The site on subunit B of the bacterial aspartyl/glutamyl-tRNA amidotransferase posed a problem of mixed chemistry. Its helices carry exposed hydrophobic side chains among acids, lysines and amides, so a binder has to cover greasy surface while accommodating polar groups that are costly to strip of water. The starting design was a 66-residue helical minibinder. All structures and binding outcomes here were computed, and none came from an assay.

Target sequence: MPEAKLKRFQDEFSLSEYDAEILTREKSMADYFENALIDGEEFGTSAKQIANYIINKKPNIEEILPSQLIQNIVKTSRVSDVDETKLNEVIDKVISENPKAVEDYKKGKENVIMFLVGQIMRQFPEKIDSGKVKAVLTAKLK

Starting binder: QALLESASMRELREAFMAFARRQAERDGLTEAEADLYYGNGDPEMFRLYLEFQPEGIEAELRRLRQ

Predicted structure:
């Protein structure tokens, strides 16, 4: 069964033989990895990202749920540098294109800021720092 | 935030949906506005709210587990 799971991990998840061997060495780790894959689908986290994180960080899988692992991966994911001028231009554009949402935010519907952040993030083909986007956007709206 | 760390992704998503519904009612949003502002199942919006509103989601998770 370990050999079948090893090959499946390589074929199905496009993992290297090295990574697949480590993850299939014990049933508890293999099960943990598969559960993390399920949780990662909602966040667009790849099997390779999950495998690399487990192998490099060696999390205590008895204490850290797969959902927490995915959250940690997303939180520490590499982000692309963004040109400050480009970021400001996109933020100004999104503000101008969404006057209703801006008005709602200013009236105290604070969660609307997250919709605007999402609109801004979508204008970049690569992941950028969402905390920075939110900070700049918040400053521009007050 | 220990409760968020103990929850499955399904539980977290259920808590987020409850959070979104409660906040939309509080703000008097139409269903169309709520769907737009909270993403209507969009994983990117779920991720953003989990990152920036963990306390609100944790409160809903606590309610769901009672």
């Amino acid at each position: 069964m370990p050999e079948a799971k090893l090959k499946r991990f390589q074929d199905e998840f496009s993992l290297s033989e090295y990574d697949a061997e480590i993850l299939t060495r014990e049933k508890s780790m293999a099960d943990y990895f598969e559960n993390a894959l399920i949780d990662g689908e909602e966040f667009g986290t790849s099997a390779k990202q999950i495998a690399n994180y487990i192998i490099n960080k060696k999390p205590n899988i008895e204490e850290i749920l797969p959902s927490q692992l995915i959250q940690n991966i997303v939180k520490t994911s590499r982000v692309s540098d963004v040109d400050e001028t480009k970021l400001n231009e996109v933020i100004d554009k999104v503000i101008s294109e969404n006057p209703k949402a801006v008005e709602d935010y200013k009236k105290g519907k604070e969660n609307v800021i997250m919709f605007l952040v999402g609109q801004i993030m979508r204008q970049f083909p690569e992941k950028i720092d969402s905390g920075k986007v939110k900070a700049v956007l918040t400053a521009k709206l007050k | 935030q220990a409760l968020l760390e103990s929850a499955s992704m399904r539980e977290l998503r259920e808590a987020f949906m409850a959070f979104a519904r409660r906040q939309a009612e509080r703000d008097g949003l139409t269903e169309a506005e709520a769907d737009l502002y909270y993403g209507n199942g969009d994983p990117e919006m779920f991720r953003l709210y989990l990152e920036f509103q963990p306390e609100g989601i944790e409160a809903e998770l606590r309610r769901l587990r009672q």

Each round mutated the best design so far, called the parent.

## Round 1: E5P/L36E/Q53A

Binder Glu5 lay against target Gln68, Leu36 against target Phe115, and Gln53 hydrogen-bonded to target Asn111. With E5P/L36E/Q53A in place, the binder was predicted to match the parent, which was kept. Pro5 and Glu36 held the same partners, while Ala53 lost the hydrogen bond, suggesting that it was worth little.

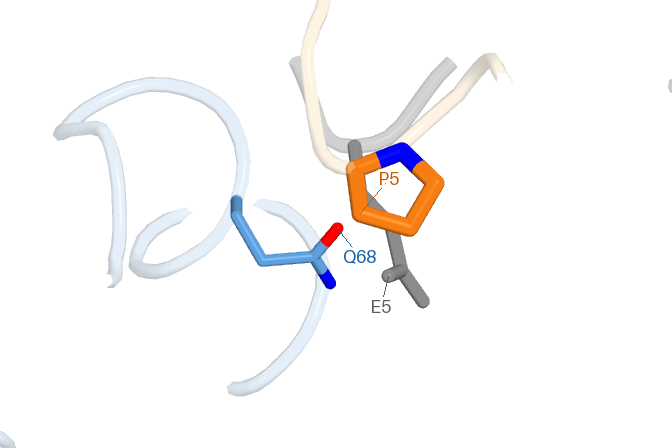
E5P beside target Gln68, with the old side chain gray, the new one orange and the target's residues blue. Dashes in these pictures mark polar contacts in a single prediction; the description keeps to bonds found in a majority of the models.

## Round 2: M9K/P43R/L48N

Met9, in the binder's first helix, nestled among target Asp39, Phe43, Ser67 and Ile70. In its third helix, Pro43 touched target Glu42 and Leu48 touched target Val117. In silico, M9K/P43R/L48N lowered affinity sharply. No reliable pose emerged, but replacing so much nonpolar surface with charged or polar groups was the likely cause.

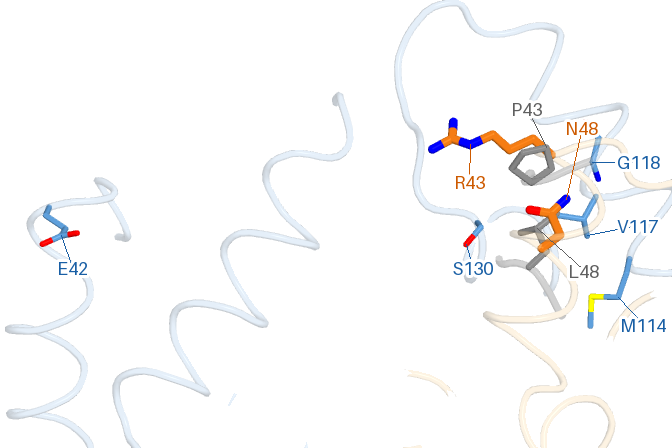
L48N and P43R, with target Glu42, Met114 and Val117.

## Round 3: S6L/Q53K

Both mutations fell in binder loops, where Ser6 grazed target Leu65 and Gln53 hydrogen-bonded to target Asn111. For predicted binding, S6L/Q53K was beneficial, and it became the parent. Leu6 still only brushed the target. Lys53 kept the hydrogen bond and added a salt bridge to target Glu110 and packing on target Met114, making it the likelier contributor, though it was not tested alone.

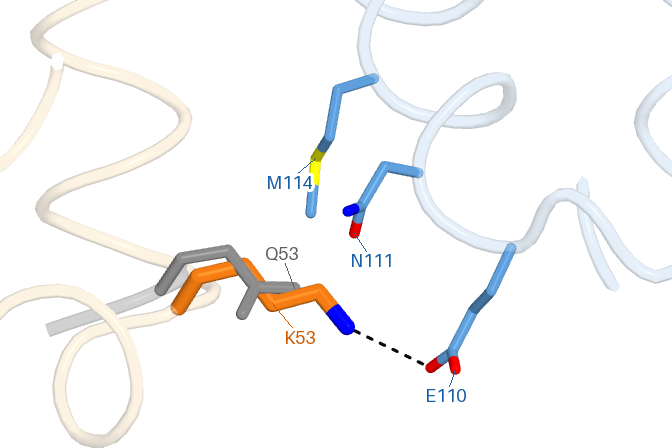
Q53K, with target Glu110, Asn111 and Met114.

## Round 4: L36K/Y38F/Y49F

In the binder's second helix, Leu36 rested on target Phe115 and Tyr38 hydrogen-bonded to target Asn111. Binder Tyr49 bonded to that asparagine's backbone and touched target Met114. With L36K/Y38F/Y49F, computed affinity rose, and all three were carried forward. The packing partners stayed, while the hydrogen bonds went with the hydroxyls. Perhaps those bonds had not repaid the cost of desolvation, although Lys36 may also have helped.

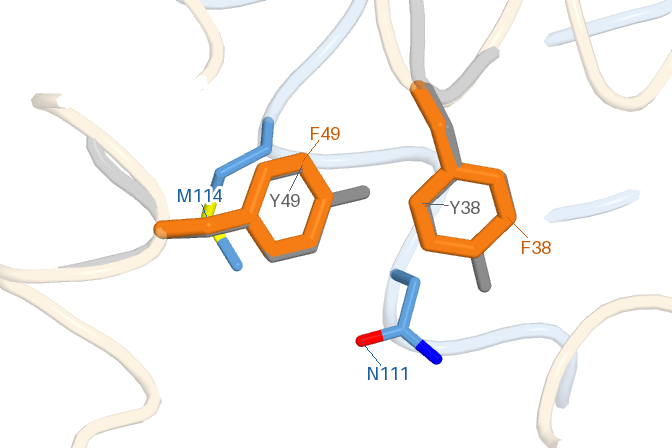
Y49F and Y38F, with target Asn111 and Met114.

## Round 5: L48M/F52L

Binder Leu48 touched target Val117, and Phe52 lay against target Met114, Ser130, Gly131 and Lys134. As for L48M/F52L, the binder ended up binding far worse in the model. Met48 reached more of the target, but Leu52 let go of target Gly131 and Lys134, and binder Arg13 lost its salt bridge to target Glu42. Leucine probably could not fill the ring's place.

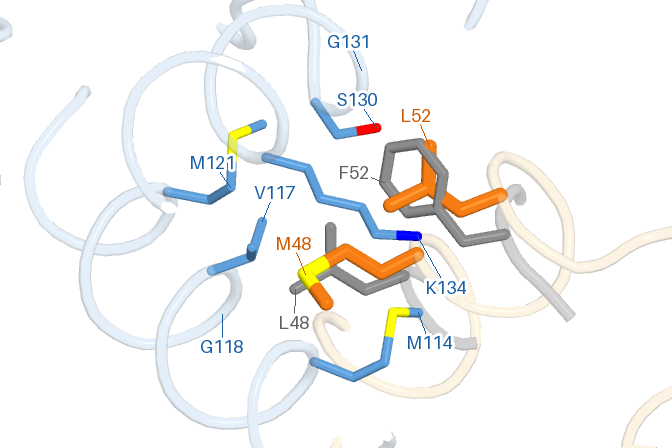
F52L and L48M, with target Met114, Val117, Ser130, Gly131 and Lys134.

## Round 6: R47M

Arg47, in the binder's third helix, touched target Val74 and held its positive charge near target Lys127. R47M pushed predicted binding upward and joined the parent. Met47 packed against target Phe43, Gln71 and Val74, and binder Glu44 gained a salt bridge to target Lys127. This single mutation apparently relieved a repulsion while giving a largely hydrophobic patch a suitable partner.

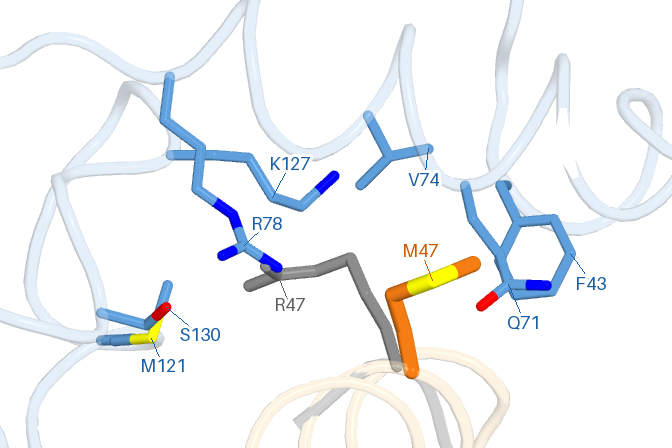
R47M, with target Phe43, Gln71, Val74 and Lys127.

## Round 7: F49R/L50Q

Binder Phe49 covered target Asn111 and Met114, and Leu50 leaned on target Gln71. With F49R/L50Q in place, the binder was predicted to underperform the parent badly. It could not be placed with confidence, so I can only infer that this face of the third helix needed to stay nonpolar.

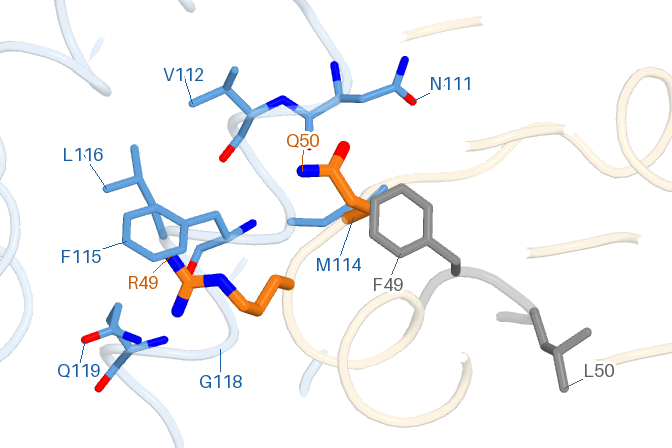
F49R and L50Q laid onto the parent's pose, with target Asn111, Met114 and Phe115.

## Round 8: A18R/K36L/M47L

Binder Ala18 had no steady partner, Lys36 lay on target Phe115, and Met47 met target Phe43, Gln71 and Val74. In silico, A18R/K36L/M47L lowered affinity. Arg18 found no partner and Leu36 kept the existing one, but Leu47 lost target Gln71. Position 47 was thus the natural suspect, though this round could not isolate it.

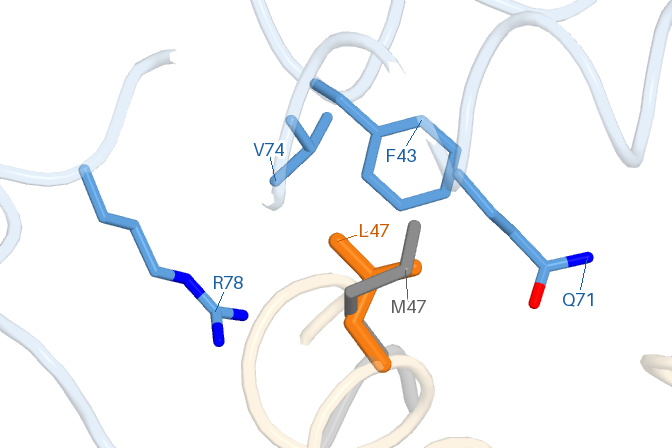
M47L, with target Phe43, Gln71, Val74 and Arg78.

## Round 9: Y37Q/F46V/F52E

Binder Tyr37 sat among target Ala101, Asp104, Val112 and Phe115, hydrogen-bonding to the aspartate. Binder Phe46 touched target Phe43, and Phe52 spanned target Met114, Ser130, Gly131 and Lys134. For modelled binding, Y37Q/F46V/F52E was severely detrimental. Gln37 retained only target Val112, while Val46 kept its partner. Glu52 made new hydrogen bonds but brought its charge near target Asp129. Those bonds probably could not offset the repulsion and the missing rings.

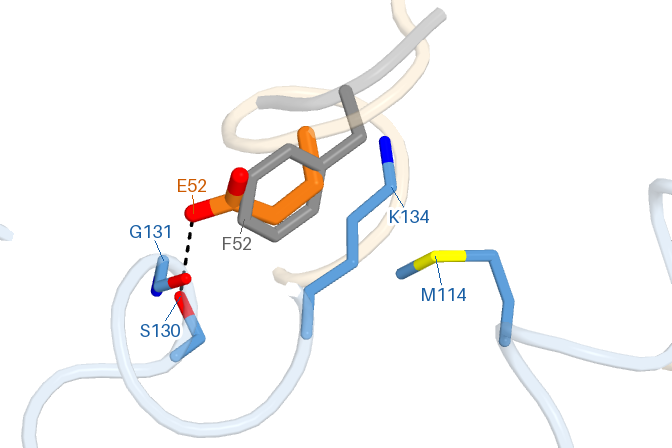
F52E, with target Met114, Ser130, Gly131 and Lys134.

## Round 10: A7Q/M9N/K53Y

The backbone of binder Ala7 hydrogen-bonded to target Ser67, Met9 occupied the patch around target Phe43 and Ile70, and Lys53 by now touched only target Met114. With A7Q/M9N/K53Y, predicted affinity fell steeply. The pose shifted, and although Tyr53 bonded to target Asn111, neither Gln7 nor Asn9 held a steady contact. This end of the binder had probably lost its anchor.

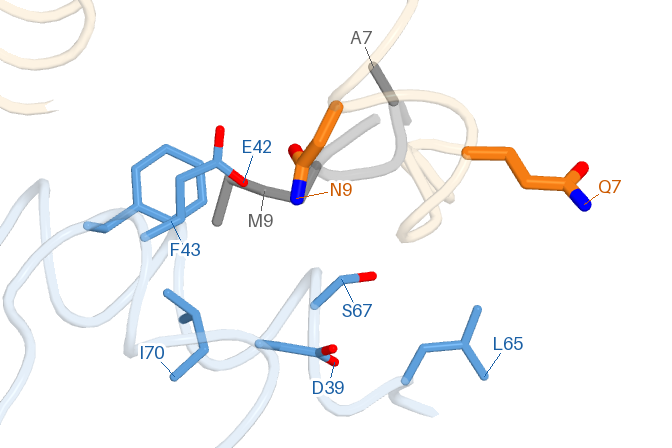
M9N and A7Q, with target Asp39, Phe43, Ser67 and Ile70.

## Round 11: E5L/M9L/Q23R

Binder Glu5 skimmed target Glu63, Leu65 and Gln68, Met9 reached as far as target Ile70, and Gln23 hydrogen-bonded to target Asn111. As for E5L/M9L/Q23R, the binder was expected to bind worse. Leu5 settled on target Gln68, but Leu9 fell short of target Ile70 and Arg23 gave up the hydrogen bond. Either loss could have been responsible.

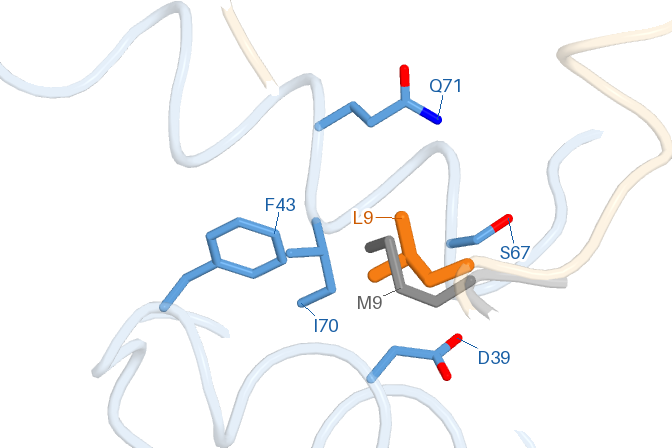
M9L, with target Asp39, Phe43, Ser67, Ile70 and Gln71.

## Round 12: L6S/M9L/F46L

Binder Leu6 brushed target Glu63 and Leu65, while Met9 and Phe46 both bore on target Phe43. L6S/M9L/F46L pushed computed binding downward. Ser6 remained peripheral, Leu9 missed target Ser67 and Ile70, and Leu46 had no lasting contact. Leucine preserved hydrophobicity at both positions, so reach and shape were the likely problem.

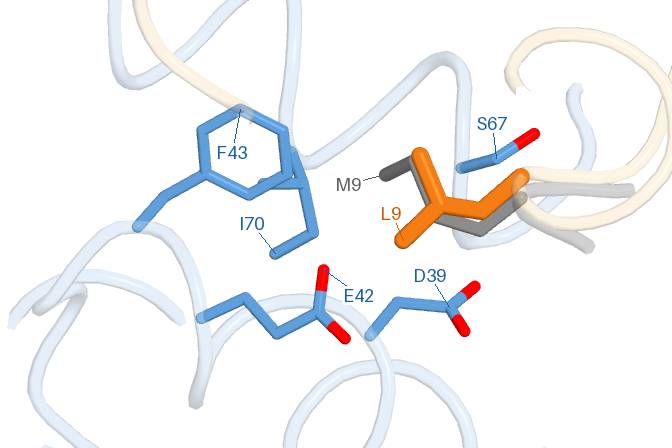
M9L, with target Asp39, Glu42, Phe43, Ser67 and Ile70.

## Round 13: D27W/K53S

Binder Asp27 met target Lys109 through packing and a backbone hydrogen bond, and Lys53 rested on target Met114. With D27W/K53S in place, the binder roughly matched the parent in the prediction, so the parent stayed. Trp27 spread over target Lys109, Glu110 and Asn111, and Ser53 bonded to that asparagine. Binder Leu29 and Met45 lost contacts, however, so gains and losses may have cancelled.

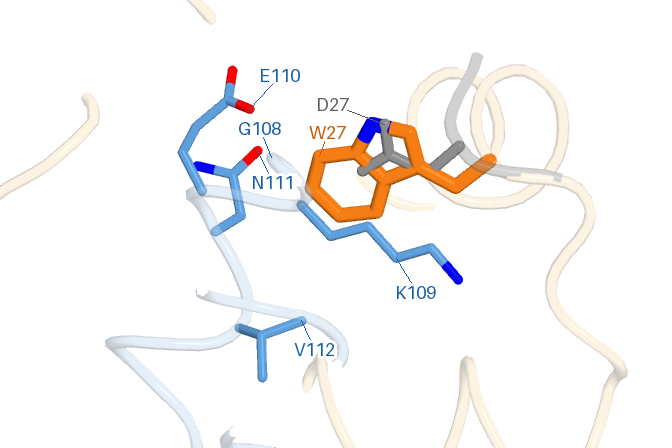
D27W, with target Lys109, Glu110 and Asn111.

## Round 14: E5H/P43V

Binder Glu5 made only glancing contacts, whereas Pro43 sat against target Glu42 and Phe43. In silico, E5H/P43V lowered affinity. His5 gained hydrogen bonds to target Gln68 and the backbone of target Glu63, but Val43 lost target Glu42, and binder Glu44 parted from target Lys127. Proline's rigidity may have helped position the start of the third helix.

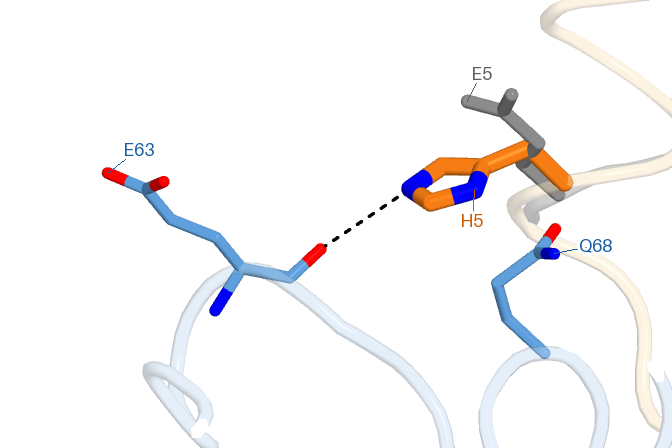
E5H, with target Glu63 and Gln68.

## Round 15: Q23D/K36W

Binder Gln23 hydrogen-bonded to target Asn111, and Lys36 lay across target Phe115. As far as predicted binding went, Q23D/K36W was strongly detrimental. Both new residues kept those interactions. Elsewhere, binder Phe19 left target Asn111, and binder Glu44 traded target Lys127 for target Arg122. These changes did not readily explain so large a drop.

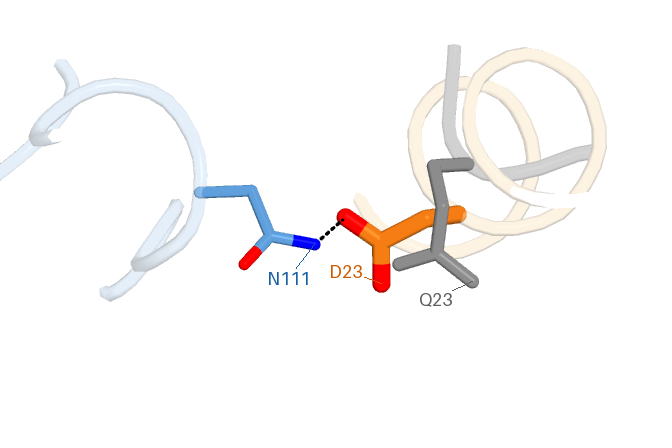
Q23D, with target Asn111.

## Round 16: M47L

Binder Met47, lying on target Phe43, Gln71 and Val74, was now mutated alone. With M47L, modelled affinity fell. Leu47 again lost target Gln71, supporting the suspicion from round 8. Methionine's longer, flexible chain probably followed this surface better than a branched one could.

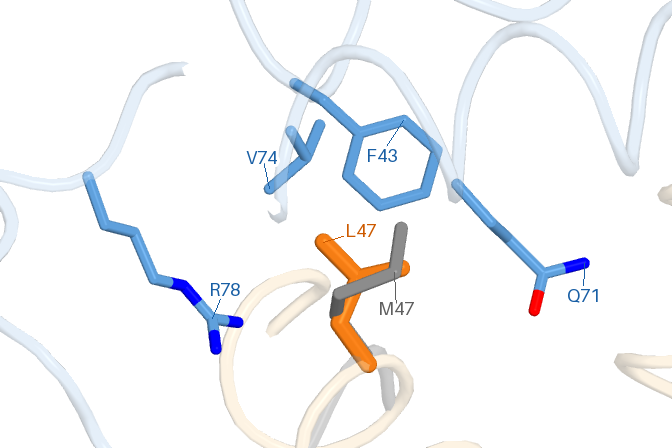
M47L, with target Phe43, Gln71 and Val74.

## Round 17: L50F

Leu50, in the binder's third helix, touched target Gln71. As for L50F, the binder ended up with far worse predicted binding. Phe50 made no steady contact, binder Ala7 lost its bond to target Ser67, and binder Met9 came away from target Ser67 and Ile70. The larger ring probably did not fit and disturbed the neighbouring anchor.

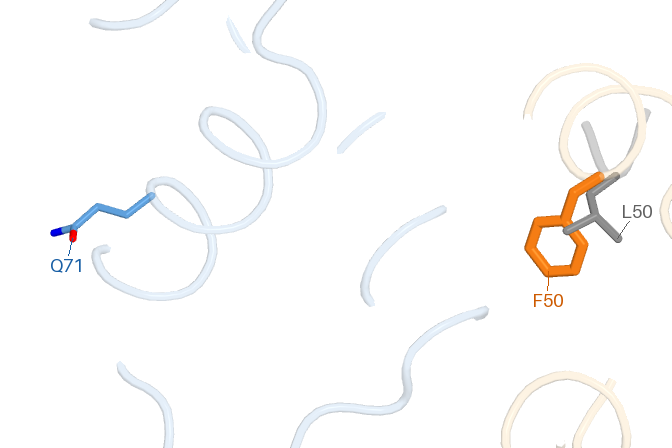
L50F, with target Gln71.

## Round 18: E33A/F52Y

Binder Glu33 paired with target Lys100 while sitting near the like charge of target Asp104, and Phe52 lay by target Met114 and Gly131. E33A/F52Y pushed computed binding far downward. The pose was different: Ala33 had no steady partner, and Tyr52 occupied the patch that binder Tyr37 had held. The original site may have lacked room for a hydroxyl, though the lost salt bridge could also have mattered.

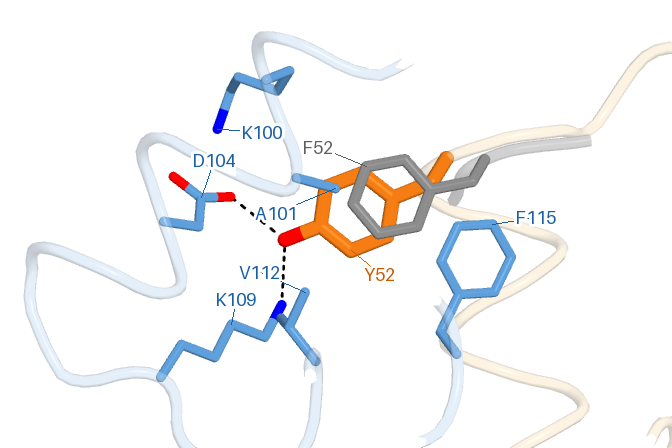
F52Y with the parent laid onto the new pose, beside target Lys100, Asp104, Val112 and Phe115.

## Round 19: K36L/P43N/M47F

Binder Lys36 touched target Phe115, Pro43 met target Glu42 and Phe43, and Met47 covered target Phe43, Gln71 and Val74. With K36L/P43N/M47F in place, the binder was predicted to underperform the parent. Leu36 and Phe47 kept the same partners, and Asn43 bonded to the backbone of target Glu42. As in round 14, binder Glu44 lost target Lys127, which pointed tentatively to the missing proline.

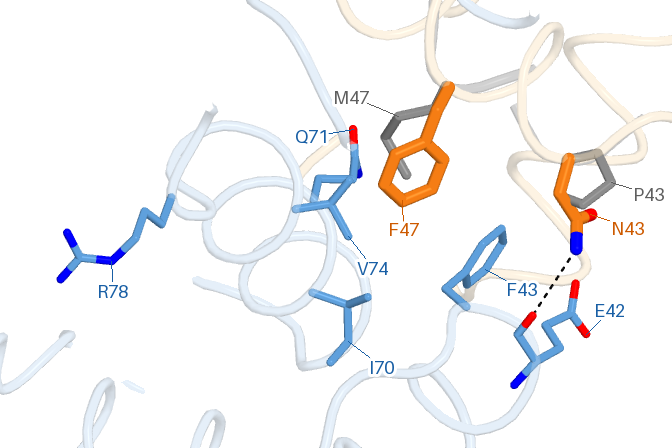
M47F and P43N, with target Glu42, Phe43, Gln71 and Val74.

## What the target asked of a binder

The best design came from round 6 and carried S6L/L36K/Y38F/R47M/Y49F/Q53K. It was predicted to bind far better than the start, with a confidently modelled interface.

Final binder: QALLELASMRELREAFMAFARRQAERDGLTEAEADKYFGNGDPEMFMLFLEFKPEGIEAELRRLRQ

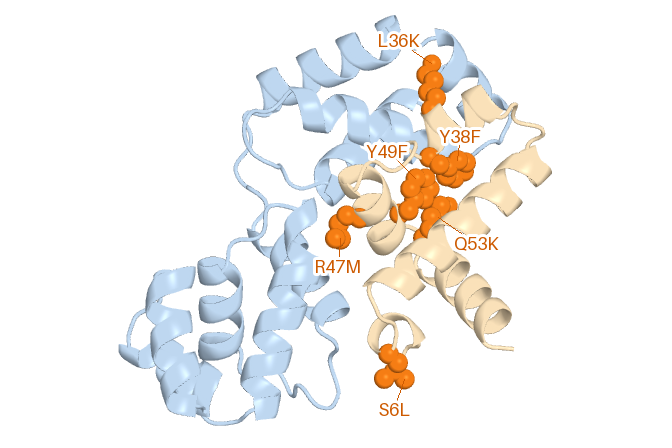
The final complex, with the target pale blue, the binder pale orange and side chains that differ from the start as orange spheres.

The predictions favored well-fitted nonpolar side chains, especially along the binder's third helix. Around target Phe43, Ile70, Gln71 and Val74, that meant flexible methionines at binder positions 9 and 47, supported by Pro43, Phe46 and Leu50. Around target Asn111, Met114 and Val117, it meant binder Phe38, Leu48, Phe49 and Phe52, with Tyr37 beside target Asp104 and Phe115. The favored polar pairings included binder Gln23 with target Asn111 and binder Glu44 with target Lys127, while binder positions 27 and 53 seemed more forgiving.

The predictions disfavored polar or charged replacements at the hydrophobic positions, a positive charge near target Lys127, leucine in place of either methionine, and a bulky ring at binder position 50. Only positions 47 and 50 were probed by single mutations, so the other preferences were inferred from combinations. Across those, added hydrogen bonds did not make up for lost packing at the central positions.